# Antibody mutations against a Salipaludibacillus lipoprotein

How can an antibody grip a surface that mixes greasy side chains with acids, amides and a lysine? Covering the nonpolar parts releases water, but any polar group buried along the way needs a new partner. This is the problem posed by a mostly helical site on the small peptidoglycan-associated lipoprotein from Salipaludibacillus.

Target sequence: MSRMLLIIFMSSCFYLTSCGSQAIVSNYPFLDTDGEEDTAVTILFSDDHDYSTENNYYDALIDVQQKHPNKLSNVNIVSQTDTELVQFYEIEQFPTLLLVDDLEVMLRIEGEKDVTSIYSKLDSTVKKQQERSS

Starting antibody Fv: VH: QVQLQQSGGGSVKPGGSLKLSCSASGFNVENYTMSWVRQTPEKRLEWVASMFPDGDAFYPDTVKGRFTISRDTVKNIVYLQMSSLRSEDTAMYYCVRFAFNEVYWGQGTTVTVSS VL: DVLLTQTPLSLPVSLGEQASISCRSSQSLEHSDGFTLLEWYLQKPGQSPKLLIYKVSDLASGVPDRFSGSGSGTDFTLKISRVEAEDLGIYYCFQLLYFPQTFGGGTKLEIK

In silico complex, binder last:
């Protein structure tokens, strides 16, 4: 009895996990990358009180987008007040930049960084994504 | 107080070479994409070179193979080496720091290519 | 290459009147829910170009609010609500989404 019930519950957990993923994509459609298999979703978690700490992130993102066209989505800016997405990705600092693929975090850069540091991490991550897809 | 101070222009015959310099102050040139933009006598603006923070360089087809952007991170200088110059390369050349919401231009350096 | 076509090429105006300058792109510059990397520059006589507007509609630091930018996709507009003498010069649109980055052909704003 218990082993048969465990198999049934494991199957139900699989379906519930899929439903949970569908719910977050329903609230945040930019997470849905159907048909753009080589495009990472780019998210910048922003502090509405101080945008000046984010400029280096924008500079690096522009540079990477020029070097690797169509490999990053346009930047999706998410306020620190968006508690659902902040909690979903466990954001603890602002700014935080994420690259995600199928809801999974491929890159996380936290806090105030220089352009070179952000650029190097973004560039490296995009190159790895391209190799995996090839 | 970001400043870009340019030098190295002049007159040269077709097929000649020139090296332009752009001395930066108020920031480190390796921390930003540095670019060269030229303005023709007809006042058309054309991008001609960029160097990313990692040192990778990019050019339009019109100058690729003839122009080379480089930098000296100790002296904080960006260069444009121009070779195989043509009459259509005659322009005012600007050193530019493009950034998300702040852009700085040098004062411009004239290059004249004529017989 | 992305071609930016500006109209008009010359825009005579009286001081205090509105001015409107169009920039049309040969390709869409829009990515949904993100940056459209289109900028506007002013070059006054004898000076280097200066950034007026970035990201289609955001004013650069120190730019008066009589300037505004709008548009999407392939069609973009710069407006000056009341032209002042300091606004005279050549206006350029610029895209930096695709290599090669390209400028529009320029619009000379001049006194009627």
């Amino acid at each position: 009895m218990s082993r048969m019930l465990l198999i049934i519950f494991m199957s139900s957990c699989f379906y519930l996990t899929s439903c949970g993923s569908q719910a977050i994509v329903s609230n945040y459609p930019f997470l849905d990358t159907d048909g753009e298999e080589d495009t990472a979703v780019t998210i910048l978690f922003s502090d509405d009180h101080d945008y000046s700490t984010e400029n280096n992130y924008y500079d690096a993102l522009i540079d990477v987008q020029q070097k690797h066209p169509n490999k990053l989505s346009n930047v999706n800016i998410v306020s620190q007040t968006d508690t659902e997405l902040v909690q979903f990705y466990e954001i603890e600092q602002f700014p935080t930049l994420l690259l995600v693929d199928d809801l999974e975090v491929m890159l996380r850069i936290e806090g105030e960084k220089d352009v070179t540091s952000i650029y190097s991490k973004l560039d490296s991550t995009v190159k790895k994504q391209q190799e995996r897809s090839s | 107080q970001v400043q870009l101070q340019q030098s190295g222009g002049g007159s040269v015959k077709p097929g000649g070479s020139l090296k332009l310099s752009c001395s930066a102050s108020g920031f480190n040139v390796e921390n930003y994409t540095m670019s060269w933009v030229r303005q023709t006598p007809e006042k058309r603006l054309e991008w001609v070179a960029s160097m990313f923070p990692d040192g990778d360089a990019f050019y339009p087809d019109t100058v690729k193979g003839r122009f080379t952007i480089s930098r000296d991170t100790v002296k904080n200088i960006v260069y444009l080496q121009m070779s195989s110059l043509r009459s259509e390369d005659t322009a005012m050349y600007y050193c530019v720091r493009f950034a998300f919401n702040e852009v700085y231009w040098g004062q411009g350096t004239t290059v004249t290519v004529s017989s | 290459d992305v071609l930016l076509t500006q109209t008009p090429l010359s825009l005579p105006v009286s001081l205090g009147e509105q001015a409107s300058i169009s920039c049309r792109s040969s390709q869409s510059l829009e990515h949904s829910d993100g940056f459209t990397l289109l900028e506007w520059y002013l070059q006054k006589p004898g000076q280097s170009p200066k950034l007026l507007i970035y990201k289609v509609s955001d004013l650069a630091s120190g730019v008066p609010d009589r300037f505004s930018g709008s548009g999407s996709g392939t069609d973009f507009t710069l407006k000056i609500s009341r032209v002042e003498a300091e606004d005279l010069g050549i206006y350029y649109c610029f895209q930096l989404l695709y290599f090669p980055q390209t400028f529009g052909g320029g619009t000379k704003l001049e006194i009627k």

Every structure and outcome here comes from computer prediction, not from experiment. Numbering runs sequentially along each chain, and antibody residues are labelled VH or VL.

At the start, VH Phe100 and VL Phe35 and Leu37 cover a patch around target Tyr58, Ile62 and Val75. VH Thr33 hydrogen-bonds to target Asp63, while VH Asp54 and Asp56 pair with target Lys67. Each variant is compared with the working design, the best one so far.

## VL D33N

What happens when an acid in CDR-L1 becomes an amide?

Result: Predicted binding is about the same. Both side chains only graze the target near Asn74 and Val75, so the charge seems to matter little. A new backbone hydrogen bond from VL Leu97 to target Gln65 brings no evident benefit.

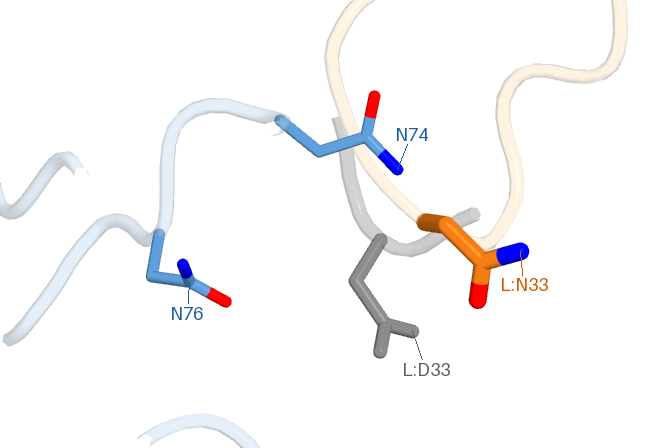
VL D33N near target Asn74 and Asn76, with the old side chain gray, the new one orange and target residues blue. The close-ups each come from a single predicted structure, whose polar contacts are dashed; the text counts only contacts that most of the models share.

## VH N101S

Does a shorter polar side chain suit this CDR-H3 position?

Result: Computed binding holds level. Asparagine merely brushes target Asn55 and serine makes no lasting contact, so there is probably little to lose.

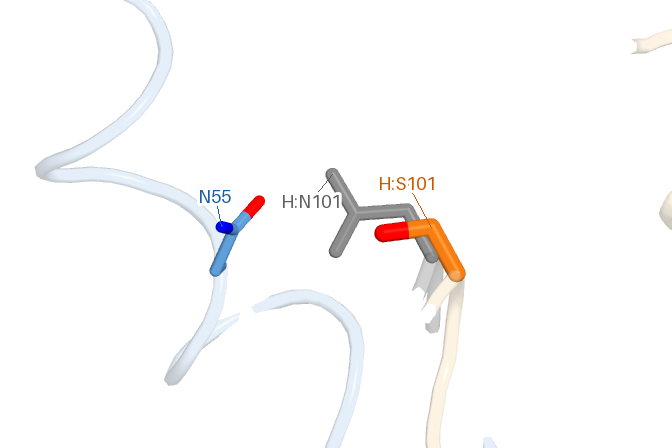
VH N101S beside target Asn55.

## VH Y32D + F52W + D56Y

How does the site respond to rearranged rings and charges in CDR-H1 and CDR-H2?

Result: Predicted binding is far weaker. In the working design, VH Tyr32 rests on target Val115, VH Phe52 lies against target Asp63, Lys67 and Tyr119, and VH Asp56 pairs with that lysine. The variant cannot be placed reliably, so its contacts are unknown. Crowding by tryptophan or loss of the salt bridge could contribute, but neither is tested alone.

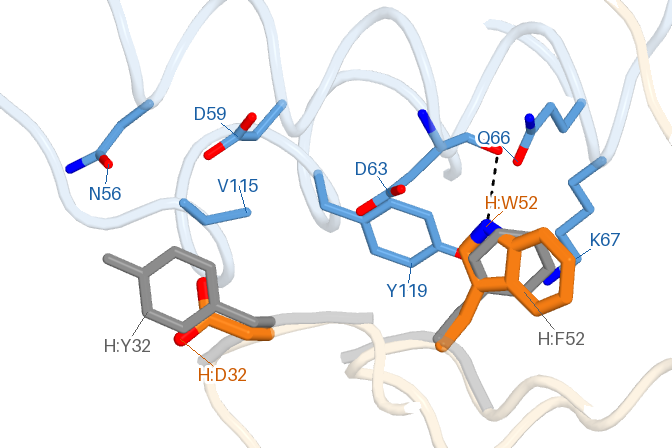
VH F52W and Y32D with target residues including Asp59, Asp63, Lys67, Val115 and Tyr119.

## VH D56E + A99F + F100S

Can the CDR-H3 ring move along by one position while a CDR-H2 acid lengthens?

Result: The modelled interface deteriorates sharply. VH Glu56 keeps a salt bridge to target Lys67 and also reaches Lys127. VH Ser100 hydrogen-bonds to target Asp59 but gives up the phenylalanine's packing on Tyr58 and Ile62, while VH Phe99 presses against that same aspartate. Uncovering a hydrophobic patch and putting a ring against an acid are plausible costs, though their shares are unknown.

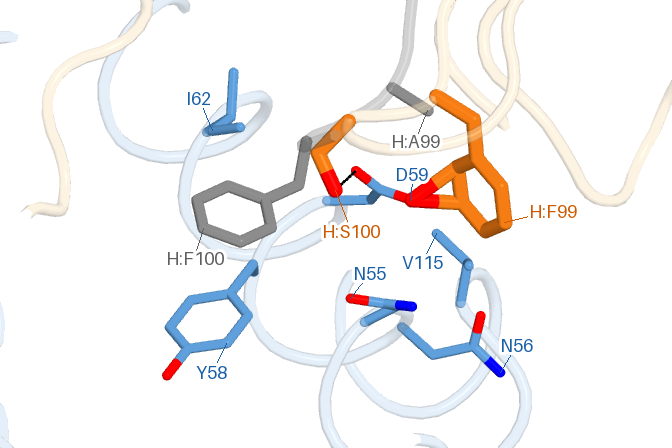
VH F100S and A99F with target residues including Tyr58, Asp59 and Ile62.

## VH A99P

What does proline do in CDR-H3?

Result: This mutation is expected to reduce affinity greatly. The alanine scarcely touches target Asp59, and the variant has no dependable pose to inspect. Proline restricts the backbone and lacks an amide hydrogen, so it may distort the loop that presents VH Phe100.

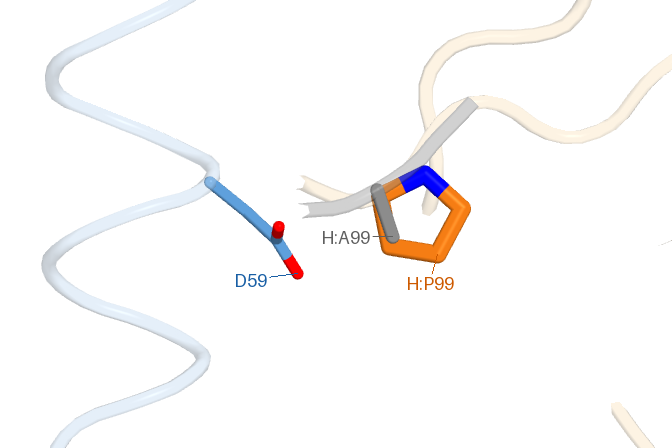
VH A99P near target Asp59, with the variant laid onto the earlier design's pose.

## VH Y32A + F52N + VL E30Y

What follows if VH trades rings for smaller residues while VL gains one?

Result: The variant is a poorer predicted binder. VH Ala32 loses target Val115, and VL Tyr30 finds no steady partner. VH Asn52 hydrogen-bonds to target Tyr119 and the Asp63 backbone but no longer packs on Lys67. Backbone hydrogen bonds to target Thr116 and Gln66 disappear elsewhere. The new polar contacts apparently fail to repay the combined losses.

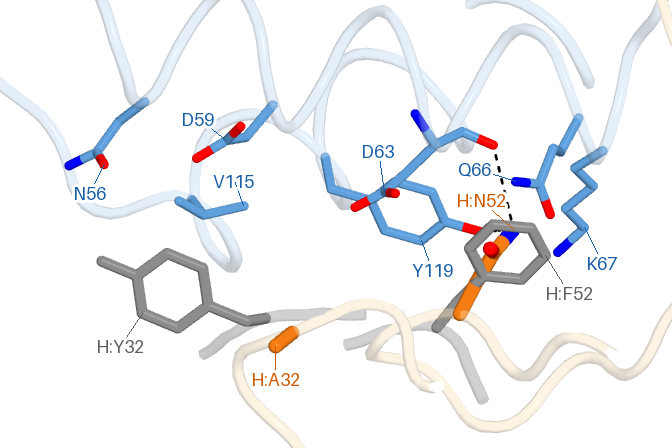
VH F52N and Y32A with target residues including Asp63, Lys67, Val115 and Tyr119.

## VH E30M

Does it matter whether this CDR-H1 residue is charged?

Result: The modelled interface is essentially unchanged. Glutamate and methionine both hydrogen-bond to target Thr116 through their backbone, which probably explains the tolerance.

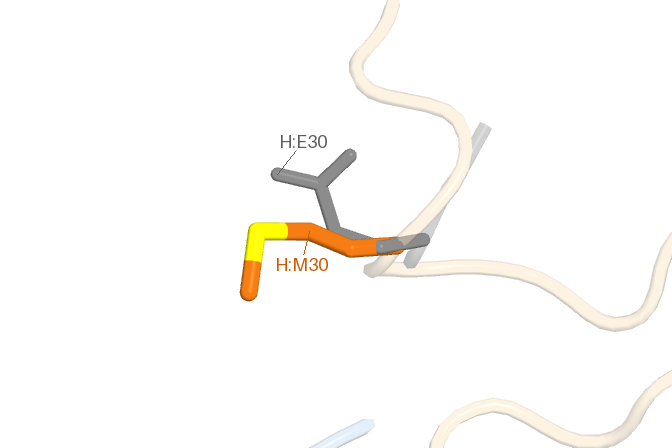
VH E30M, with no target residue close enough to be drawn.

## VH Y32E

What if an acid replaces this tyrosine, with no other mutation?

Result: Computed binding barely moves. Packing on target Val115 is lost and the glutamate sits near the like-charged target Asp59. The contacts do not explain why this is tolerated, but the ring appears dispensable.

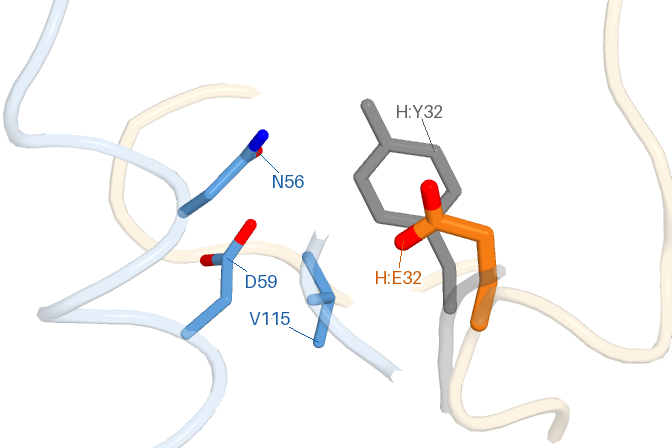
VH Y32E with target Asn56, Asp59 and Val115.

## VL G34K

How does a long, basic side chain fare in place of a CDR-L1 glycine?

Result: No clear change in affinity is predicted. Glycine just skims target Val75, whereas lysine packs on target Ile77. That contact may only offset the cost of restraining a flexible side chain.

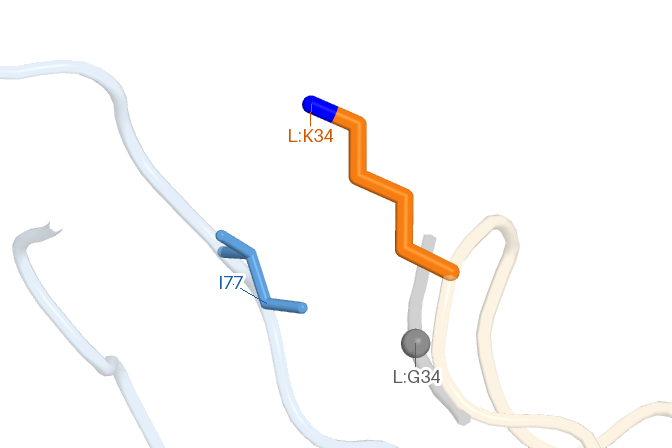
VL G34K beside target Ile77, with the old binder laid onto the new pose.

## VL F99L

Does target Gln66 prefer an aromatic or an aliphatic neighbour in CDR-L3?

Result: Predicted binding is stronger. Leucine packs on target Gln66 as phenylalanine did, and VL Ser32 gains contact with target Asn74. The smaller side chain may let VL settle more comfortably. This variant becomes the working design.

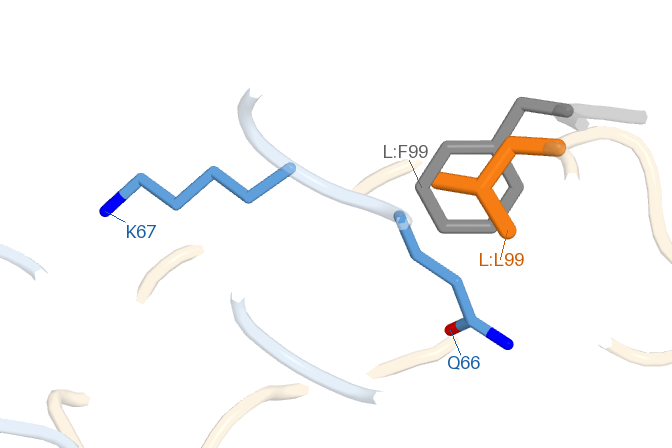
VL F99L with target Gln66 and Lys67.

## VH T33V

What happens when a CDR-H1 hydroxyl becomes a methyl group?

Result: Computed binding goes down. Valine is nearly the same shape as threonine and packs on target Asp63, but cannot hydrogen-bond to it. Covering a carboxylate while removing its partner is the likely penalty. VH Phe52 gains target Gln66, but packing on target Thr116, Asn74 and Ile62 is lost elsewhere. The threonine stays.

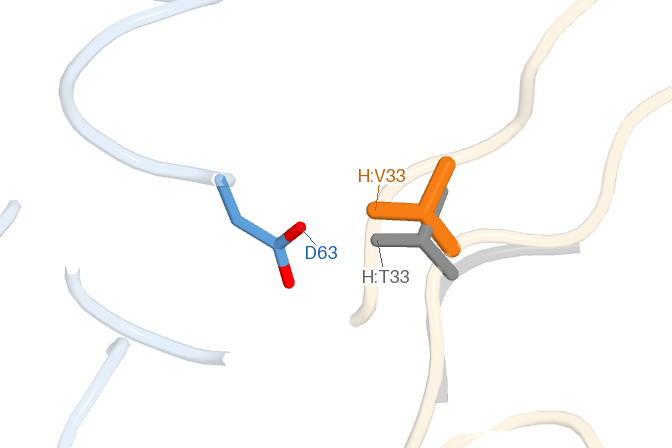
VH T33V beside target Asp63.

## VH F58Y + A99S + VL H31F

What comes of adding hydroxyls to VH and exchanging a CDR-L1 histidine for phenylalanine?

Result: The modelled interface improves. VL His31 lay against target Gln65; phenylalanine instead packs on target Leu61, Ile62 and Val75, and forms a backbone-to-backbone hydrogen bond with that valine. VH Ser99 hydrogen-bonds to target Asp59, which alanine hardly reached, and VH Tyr58 keeps the packing on target Lys67.

Elsewhere, VH Phe100 gains target Asn55, while some contacts with target Thr116, Asn74 and Gln66 drop away. A ring among nonpolar residues and a hydroxyl beside an acid both make chemical sense, but no mutation can take the credit alone. All are carried into the working design.

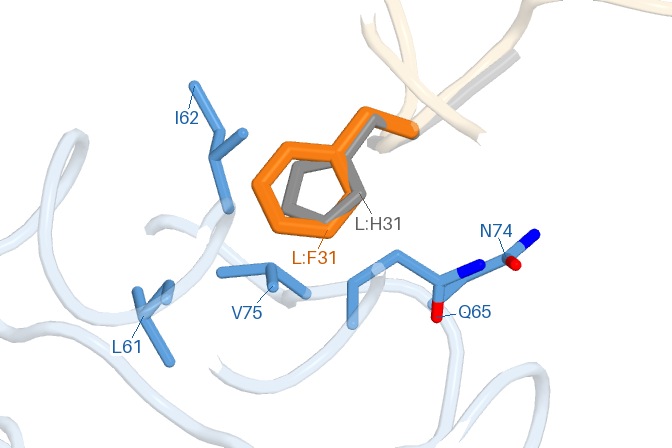
VL H31F with target Leu61, Ile62, Gln65, Asn74 and Val75.

## VH N101S + VL D33N + Q101L

Do mutations around the rim add up?

Result: Predicted binding stays level. VL Asn33 now hydrogen-bonds to the backbone of target Val75 and Ile77. VH Ser101 and VL Leu101, like the residues they replace, only brush target Asn55 and Gln66, respectively. Other VH residues lose contacts with target Thr116 and Asn55, so gains and losses may cancel.

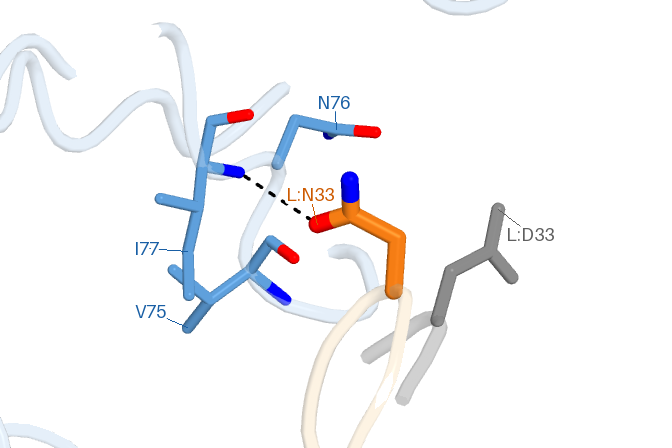
VL D33N with target Val75, Asn76 and Ile77.

## VL E30L

What does a hydrophobic residue do at this edge of CDR-L1?

Result: The variant is a comparable predicted binder. Glutamate has no steady target contact and leucine only grazes target Asn74, probably burying too little surface to matter.

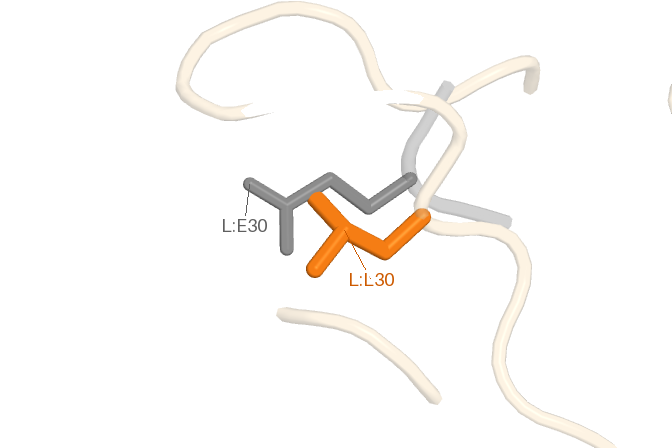
VL E30L, with no target residue near enough to be drawn.

## VH E30R + F52L + Y58I

How do aliphatic residues in CDR-H2 fare alongside a charge reversal in CDR-H1?

Result: The combination is expected to reduce affinity. VH Arg30 keeps the backbone hydrogen bond to target Thr116. VH Leu52 retains most of the ring's neighbours but loses target Gln66, and VH Ile58 scarcely reaches target Lys67. VH Asp54 also loses its hydrogen bond to target Tyr119. Thinner packing around the lysine is a reasonable, unproven explanation.

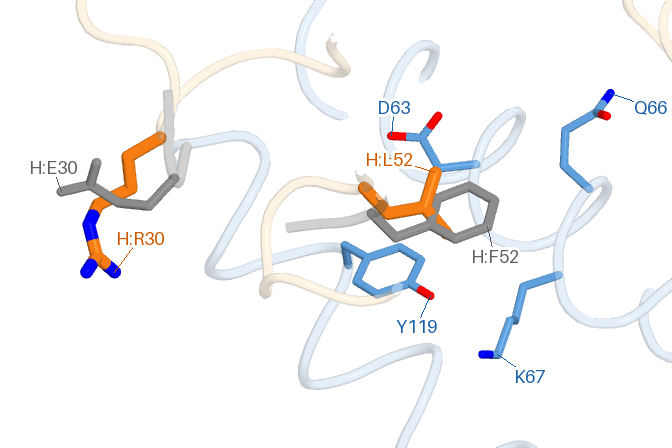
VH F52L and E30R with target Asp63, Gln66, Lys67 and Tyr119.

## VL D33N

How does this amide behave alone in the current working design?

Result: Computed binding is again about the same. Either residue only skims target Val75. The backbone hydrogen bonds seen in the combined variant do not recur, so they seem not to follow from this mutation alone.

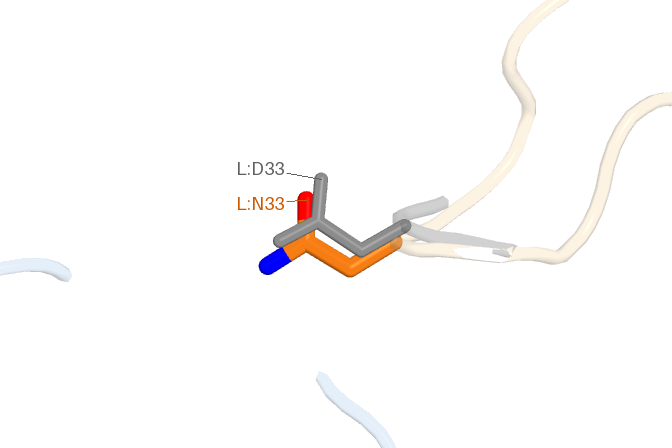
VL D33N, with no target residue close enough to be shown.

## The final design

The best design carries VH F58Y + A99S and VL H31F + F99L. Its predicted binding is far stronger than that of the starting antibody, and its interface is modelled with confidence.

Final sequence: VH: QVQLQQSGGGSVKPGGSLKLSCSASGFNVENYTMSWVRQTPEKRLEWVASMFPDGDAYYPDTVKGRFTISRDTVKNIVYLQMSSLRSEDTAMYYCVRFSFNEVYWGQGTTVTVSS VL: DVLLTQTPLSLPVSLGEQASISCRSSQSLEFSDGFTLLEWYLQKPGQSPKLLIYKVSDLASGVPDRFSGSGSGTDFTLKISRVEAEDLGIYYCFQLLYLPQTFGGGTKLEIK

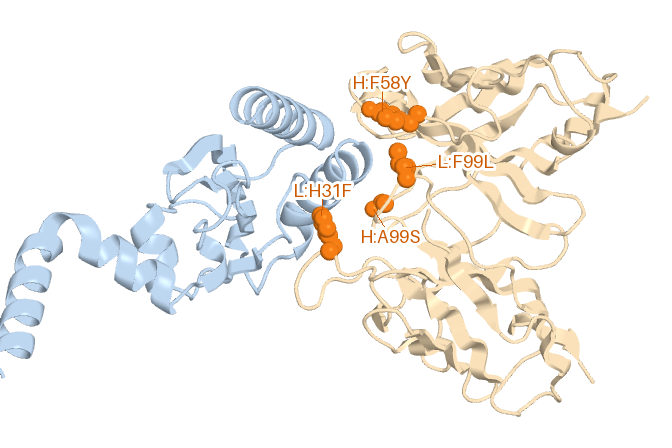
The whole final complex, with the target pale blue, the binder pale orange and side chains that differ from the start as orange spheres.

## What this target wants

The predictions favor hydrophobic cover over target Tyr58, Leu61, Ile62 and Val75, supplied by VH Phe100 and VL Phe31, Phe35 and Leu37. Against target Gln66, they prefer leucine to phenylalanine at VL 99.

The target's acids appear to suit small hydrogen-bond donors: VH Thr33 for Asp63 and, on less direct evidence, VH Ser99 for Asp59. Around target Lys67 and Tyr119, the favored arrangement keeps rings at VH 52 and 58 and acids at VH 54 and 56, although none of these positions is mutated alone.

The predictions argue against proline at VH 99 and valine at VH 33. They also disfavor combinations that replace VH Phe52 or move the ring from VH 100 to 99. Computed binding changes little with the single mutations tried at VH 30, 32 and 101 and VL 30, 33 and 34, even when a contact is gained or lost.